# Reading a ferredoxin minibinder, substitution by substitution

The target is a ferredoxin from Cohaesibacter.

Target sequence: MQQLRDELDQCGFFLRGGFHPAPADDVPPLPDGQSTRTILLIGSVGPHMWRAFQKDRRASPDPLDDWTARKLAAMAKQIGAHAVFPFDRPYYPFQRWVKKAGNCFQSPLRIEIHPVYGLWHATRGALLFSERLALPKAEKAQHPCKACVGTPCLHVCPVGAFSAKGLDIALCATHLAGPDSEDCMTNGCLARRACPVGRDYQLLPEQAAFHMQALRKYHAEII

Starting minibinder sequence: MKLTKEQIKEGVEILQQFGLGDGPATEKELEFIVRNEAKYSKDFKELKKKLERVLIWIQKYLNM

A model of the two together, with the target as the first chain:
Amino acid sequence: MQQLRDELDQCGFFLRGGFHPAPADDVPPLPDGQSTRTILLIGSVGPHMWRAFQKDRRASPDPLDDWTARKLAAMAKQIGAHAVFPFDRPYYPFQRWVKKAGNCFQSPLRIEIHPVYGLWHATRGALLFSERLALPKAEKAQHPCKACVGTPCLHVCPVGAFSAKGLDIALCATHLAGPDSEDCMTNGCLARRACPVGRDYQLLPEQAAFHMQALRKYHAEII
Amino acid sequence: MKLTKEQIKEGVEILQQFGLGDGPATEKELEFIVRNEAKYSKDFKELKKKLERVLIWIQKYLNM
């Protein structure tokens, strides 16, 4: 496990946690048909992954996804695991898996909040094992939003796509397609940036802009 | 489009399948998402496709 942690860190990835799947978790079997007995969730925090990706990226339509797949599939092969990704089709329920692996909570923005990293972490993939690996006990942490004053994430969206009423993706999509979106497109979602938890892990502007370009392109298919 | 009670319930269940709705979020907040996507849907079949895209959107950007 320490060798895996060291290789993950070189890519700006981290071992987020894991669990031993039950049938209700919808974790797929390994390609050879063996049952998956351990799943490890692989994440990224802040700008560390972005720096590693930029040094090693290749030109393609989805260069971050391609780089992620290349790195994690190679690591998985070396240790007899199988890698799966949030961008795989059909989509896997990574939000359910991340919650079960522990130490993350659902925020008012509907994305997972970490007690240390805030909203500045992402899931890059998962490693599936036929072996039942020992997992460290999850530390019990409090939901960071329980101590939050004023829920600033719900009050700063310029079009109210994130509000106490809930999530309105069409308002965000219309905004990002329009002329007044430069701050969000350049620096990332205002609602996400308003969260005080994990400020030291905030994405770099160019990293945020990269993700916002992909999101704007995807929005065109929703509207 | 207008939704029946059963269509709203089915829409909420789709969103719950992928982990929405167990934190501070409530069934009312999930119904809000369903009703909002219905504004941009011509029938319930199209609405269900849009709700899957909501989950993908959350997964791609806000959880990346």

All structures and binding changes described here are computational predictions, not experimental observations.

## 1. What does Asp22→Phe do in the binder's loop?

The starting design is the first reference. Its Asp22 only grazes target Lys99 and Gln106.

Result: The candidate scores level with the reference and is not kept. Phe22 rests against target Arg110, but contacts elsewhere are both gained and lost, with no evident net benefit.

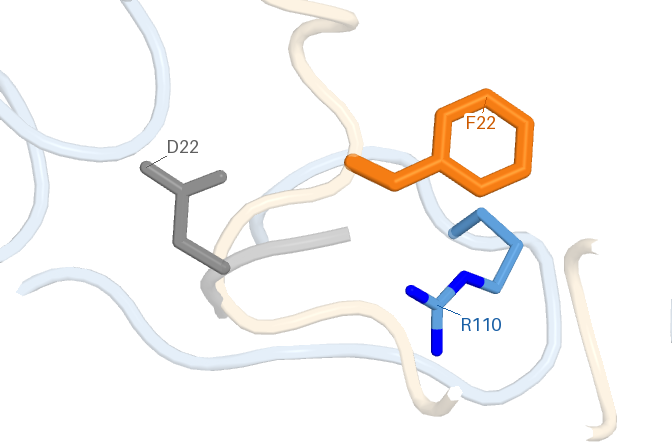
Asp22→Phe near target Arg110, with the old binder overlaid on the new pose, the old side chain gray, the new one orange and target residues blue. Only one of the repeated predictions is pictured each time, with dashes for its possible hydrogen bonds; some don't hold up in repeat predictions, and the text doesn't count them.

## 2. How does Arg53→Tyr affect helix 3?

Binder Arg53 lies against target Ile222.

Result: The substitution is predicted to be harmless but no improvement, so the reference stands. Tyr53 touches target Ile169, Tyr218, His219 and Ile222 and hydrogen-bonds to His219. The contacts do not explain why this broader footprint earns nothing.

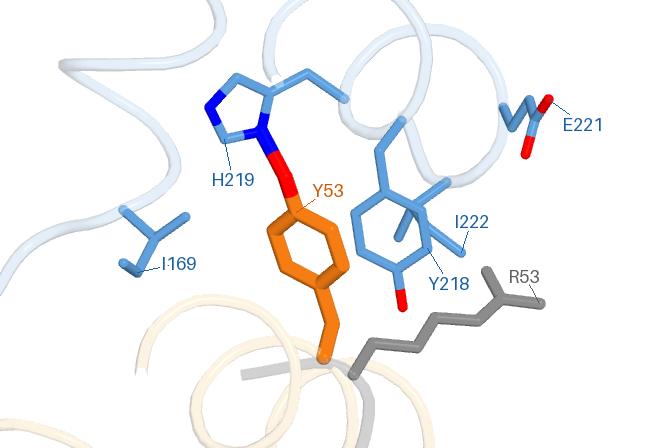
Arg53→Tyr among target Ile169, Tyr218, His219, Glu221 and Ile222.

## 3. What follows from Tyr61→Val and Leu62→Met?

Near the end of helix 3, binder Tyr61 meets target Cys189 and Leu215, while binder Leu62 meets target Ile111.

Result: Predicted affinity is about the same, and neither substitution is kept. Both new residues touch target Ile111. Met62 also reaches target Gln95 and Glu112 and forms a backbone hydrogen bond with Thr123, which may offset the loss of the aromatic ring.

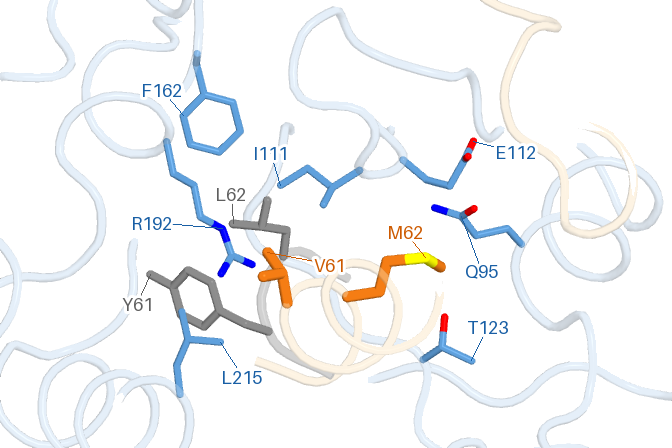
Tyr61→Val and Leu62→Met, with target residues including Gln95, Ile111, Thr123 and Leu215.

## 4. What is the effect of Gly21→Ile with Ile33→Met?

Gly21, in the binder's loop, brushes target Gln106. Ile33, in helix 2, sits against target Leu167.

Result: The pair is predicted to stabilize the complex, and this candidate becomes the reference. Met33 contacts target Ile169, binder Phe32 picks up target Leu167, and Ile21 only skims target Gln95 and Arg110. Flexible methionine may fit this hydrophobic patch better, or isoleucine may stiffen the loop; the two effects cannot be separated.

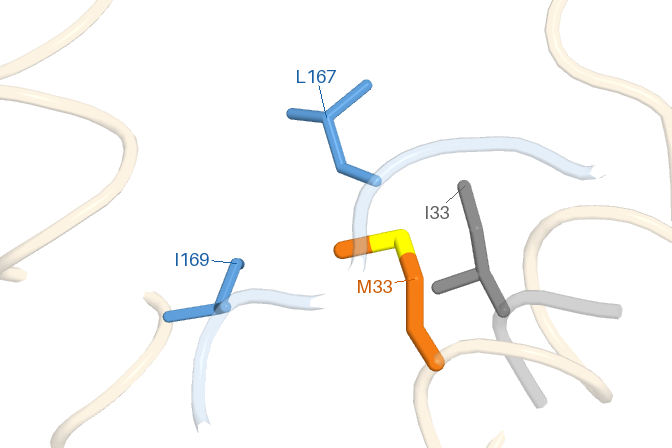
Ile33→Met beside target Leu167 and Ile169.

## 5. How do Phe32→Ser and Lys60→Asn fare?

On helix 2, Phe32 covers target Lys165, Gly166 and Leu167. On helix 3, Lys60 forms salt bridges with target Asp62 and Asp65 and leans on Tyr218.

Result: This candidate scores far below the reference and is dropped. Ser32 makes no lasting contact, and Asn60 retains only target Tyr218. Other helix 2 contacts disappear as well. Losing the ring's packing, the charge pairing or both probably accounts for the fall.

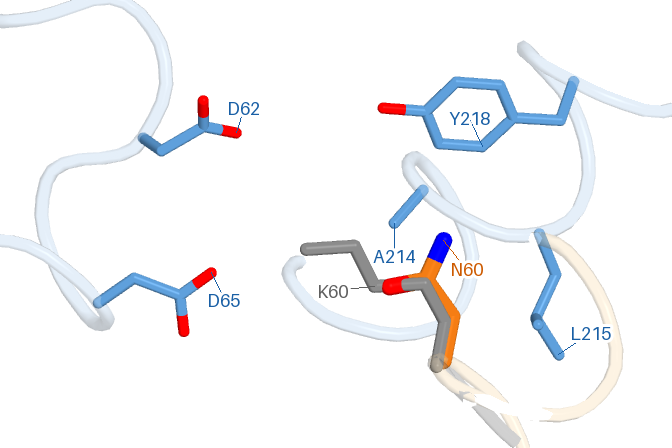
Lys60→Asn, with target residues including Asp62, Asp65 and Tyr218.

## 6. What happens with Gly19→Ile and Tyr40→Met?

Binder loop residue Gly19 lightly touches target Pro93 and Arg96. Tyr40, in helix 2, rests on target Ala170.

Result: Together they are expected to reduce affinity, so the reference is unchanged. Ile19 finds no stable partner, Met40 moves to target Ile223, and binder Phe18 and Asp22 lose their packing against target Tyr91 and Arg96, respectively. A branched side chain may disturb the loop, or methionine may be a poor stand-in for tyrosine.

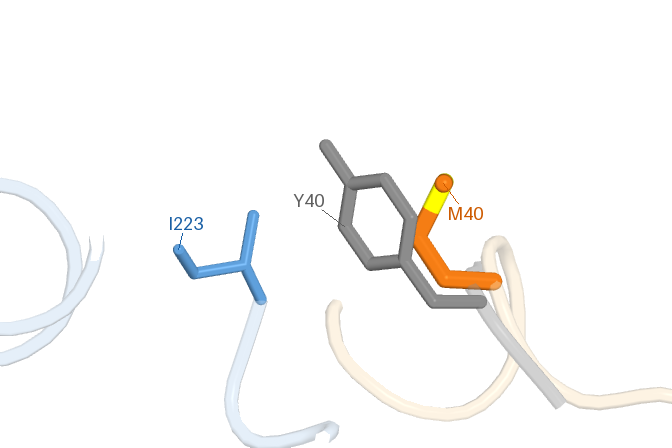
Tyr40→Met near target Ile223, with the old binder overlaid on the new pose.

## 7. Where do Leu20→Ser and Met64→Tyr lead?

In the binder's loop, Leu20 contacts target Tyr91. The binder's last residue, Met64, nestles against target Arg192, His211 and Leu215, with a backbone hydrogen bond to His211.

Result: The pair is predicted to destabilize the complex greatly and is discarded. Ser20 merely grazes target Gln95, and Tyr64 has only glancing contact with target Asp65, Ala122 and Arg124. Binder Lys60 also loses its salt bridge to target Asp62. Plausibly, serine gives up useful hydrophobic packing, the rigid ring does not fit the terminal site, or both.

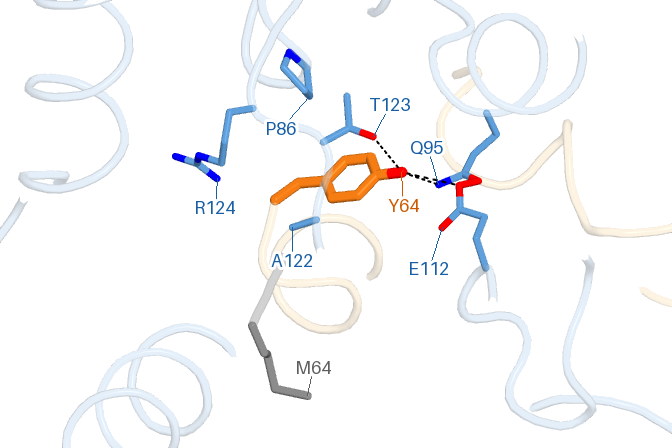
Met64→Tyr, with target residues including Ala122, Thr123 and Arg124, and the old binder overlaid on the new pose.

## 8. What do Asp22→Asn and Tyr61→Ser change?

Binder Asp22 now touches target Arg96 and holds Lys99 through a salt bridge and a backbone hydrogen bond. Binder Tyr61 sits among target Leu109, Ile111, Phe162, Leu167 and Leu215, hydrogen-bonding to the Leu109 backbone.

Result: The candidate is far inferior by the score and is set aside. Its modelled placement is too uncertain to assign contacts. Both positions tolerated hydrophobic replacements earlier, so one suspect is small, polar serine in a greasy pocket, though Asn22 may contribute.

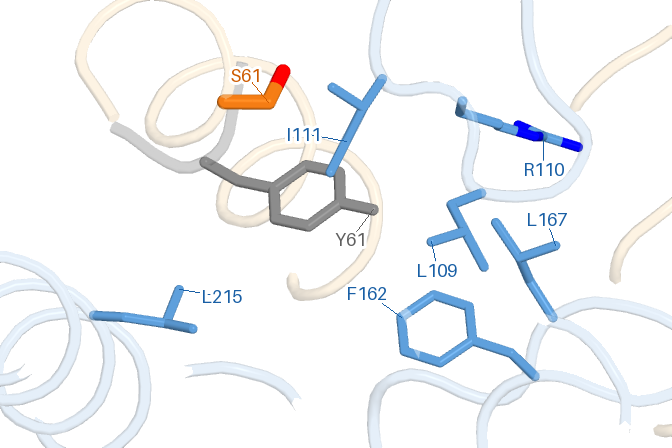
Tyr61→Ser, with target residues including Leu109, Ile111, Phe162, Leu167 and Leu215.

## 9. How does the complex respond to Tyr40→Phe and Met64→Asn?

Binder Tyr40 contacts target Ala170, and binder Met64 lies against target Arg192, His211 and Leu215.

Result: The combination is predicted to be very harmful, and the reference stays. Phe40 still touches target Ala170, while Asn64 contacts target His211 and hydrogen-bonds to Arg124. The binder shifts, gaining contacts at its positions 17 to 19 but losing some at 22, 29 and 32. That rearrangement may be the cost, though it cannot be assigned to either substitution.

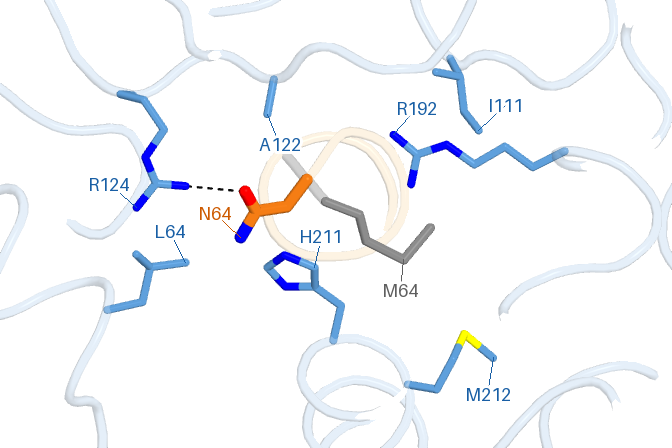
Met64→Asn, with target residues including Arg124, Arg192 and His211.

## 10. What does Ala25→Phe do?

Ala25 sits in the binder's loop without any consistent target contact.

Result: This substitution is expected to enhance affinity and joins the reference. Phe25 lies against target Arg110, whose flat, positively charged group is a natural partner for an aromatic ring. The gain may also reflect changes nearby: binder Gln17 now meets target Tyr91, and binder Phe18 leaves that residue for target Pro86 and Phe94.

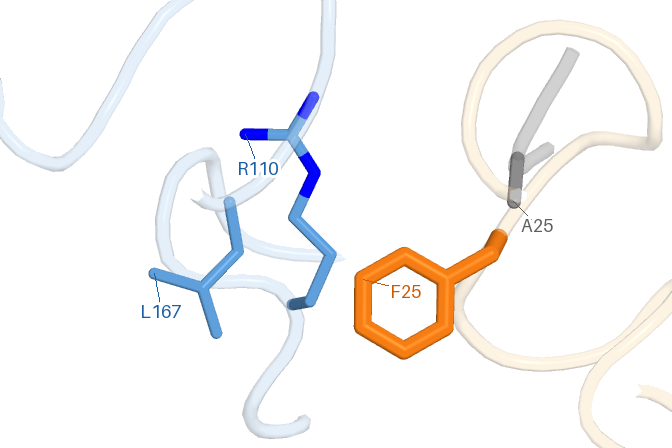
Ala25→Phe beside target Arg110 and Leu167.

## 11. What comes of Gly19→Ala and Phe25→Trp?

Within the binder's loop, Gly19 skims target Pro93, Gln95 and Arg96, and Phe25 rests on target Arg110.

Result: The candidate scores below the reference and is not kept. Ala19 touches target Pro93, and Trp25 spans target Arg110 and Leu167. However, the contacts just gained by binder Gln17 and Phe18 vanish, suggesting that one or both substitutions unseat that stretch.

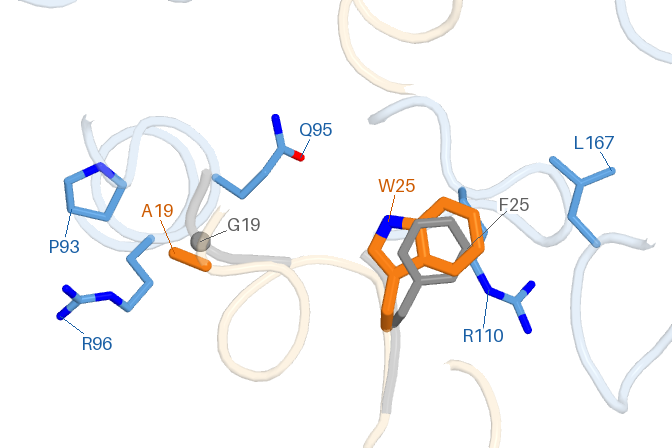
Gly19→Ala and Phe25→Trp with target Pro93, Gln95, Arg96, Arg110 and Leu167.

## 12. How do Gln16→Asp and Glu37→Ile compare with the reference?

Gln16, in helix 1, has no regular partner on the target. Glu37, in helix 2, only brushes target Ile169, Ala170 and Ile222.

Result: The pair is predicted to be helpful, and both carry forward into a new reference. Asp16 forms a salt bridge with target Arg96, while Ile37 makes only faint contact with target Ile222. The benefit could come from the new charge pair, from removing an acid beside a hydrophobic surface, or from both.

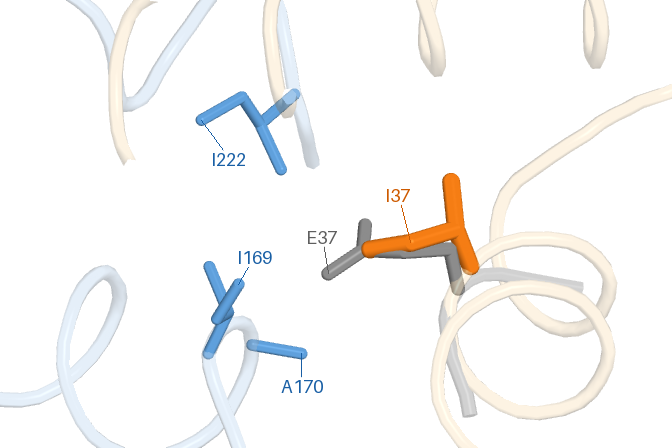
Glu37→Ile near target Ile169, Ala170 and Ile222.

## 13. What is the outcome of Gly19→Pro with Tyr61→Arg?

Binder Gly19 still grazes target Pro93, Gln95 and Arg96. Binder Tyr61 contacts target Ile111, Phe162, Leu167 and Leu215 and hydrogen-bonds to the Leu109 backbone.

Result: By the score this is roughly a tie, so the reference holds. Arg61 preserves those contacts except Phe162, probably because its long stem and polar tip mimic tyrosine. Pro19 meets target Pro93. Binder Asp22 takes over the salt bridge to target Arg96 from binder Asp16, which may help balance the exchange.

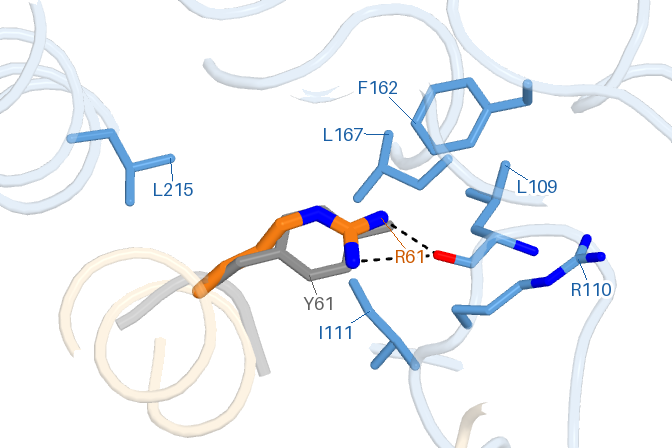
Tyr61→Arg, with target residues including Leu109, Ile111, Leu167 and Leu215.

## 14. What do Asn63→Ile and Met64→Asn do at the binder's tail?

Asn63 ends helix 3, hydrogen-bonding to the backbone of target Thr123 and, through its own backbone, to target Arg124. Met64 contacts target Arg192 and His211.

Result: The substitutions are predicted to be harmless, with no gain, and are not adopted. Ile63 keeps the bond to target Arg124 and touches Pro86. Asn64 hydrogen-bonds to target Arg124 and Arg192 while staying against His211. These contacts may replace those lost, and they suggest that Asn64 alone does not explain candidate 9.

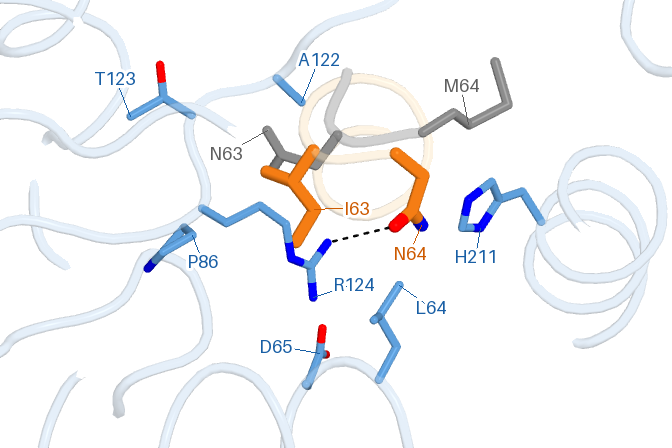
Asn63→Ile and Met64→Asn, with target residues including Pro86, Thr123, Arg124 and His211.

## 15. How do Gly19→Ser and Val54→Leu play out?

Binder Gly19 lies loosely by target Pro93, Gln95 and Arg96. Val54, in helix 3, touches target Ile222.

Result: Expected affinity hardly changes, and the reference is retained. Ser19 contacts target Pro93, and Leu54 reaches target Ile169 as well as Ile222. The extra packing may be cancelled as binder Asp16 loses its salt bridge and binder Phe18 loses backbone hydrogen bonds to target Phe94 and Gln95.

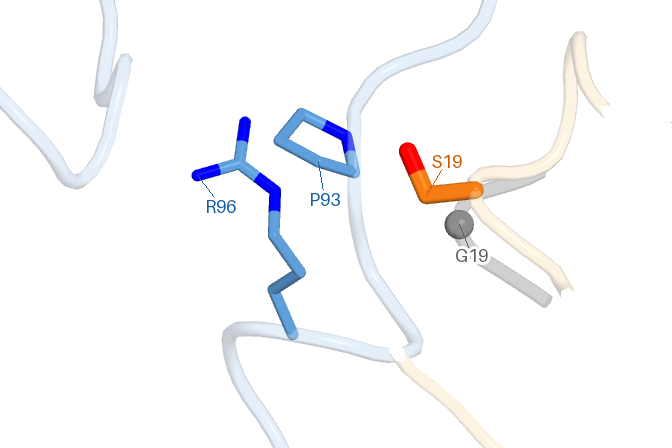
Gly19→Ser beside target Pro93 and Arg96.

## What this target wants from a binder

Candidate 12 is the best overall, carrying Gln16→Asp, Gly21→Ile, Ala25→Phe, Ile33→Met and Glu37→Ile. It scores far above the starting design, and its interface is predicted with confidence.

Final sequence: MKLTKEQIKEGVEILDQFGLIDGPFTEKELEFMVRNIAKYSKDFKELKKKLERVLIWIQKYLNM

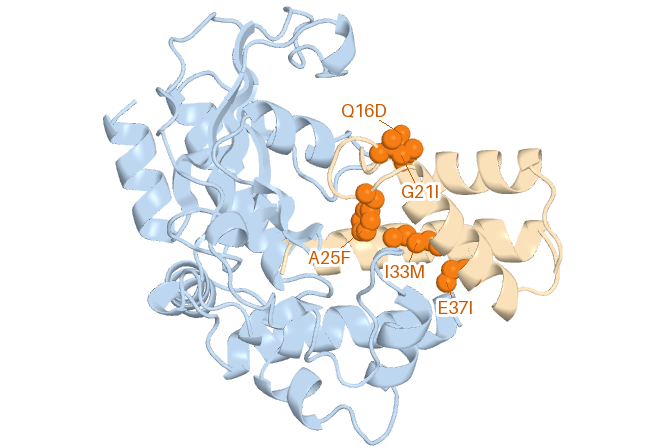
The final complex, with the target pale blue, the binder pale orange and side chains that differ from the start as orange spheres.

The predictions favor a hydrophobic core with matched charges around it. Binder Met33, Trp57, Ile58, Tyr61 and Leu62 cover the surface formed by target Ile111, Phe162, Leu167, Ile169 and Leu215. Position 61 appears to need some nonpolar surface: candidates with valine or arginine hold level, while the one with serine falls sharply.

Around that core, the predictions favor phenylalanine at binder position 25 against target Arg110, the only gain traced to a single substitution. Paired changes also support an acid at 16 facing target Arg96, lysine at 60 facing target Asp62 and Asp65, hydrophobic residues at 20, 21, 32 and 37, and tyrosine at 40.

They argue against serine in place of the binder's packing residues at 20, 32 and 61, and against tyrosine at 64 or tryptophan at 25, although each was tested with a second substitution. Extra contacts alone are not reliably rewarded, so a new side chain is best judged together with what the rest of the interface gives up.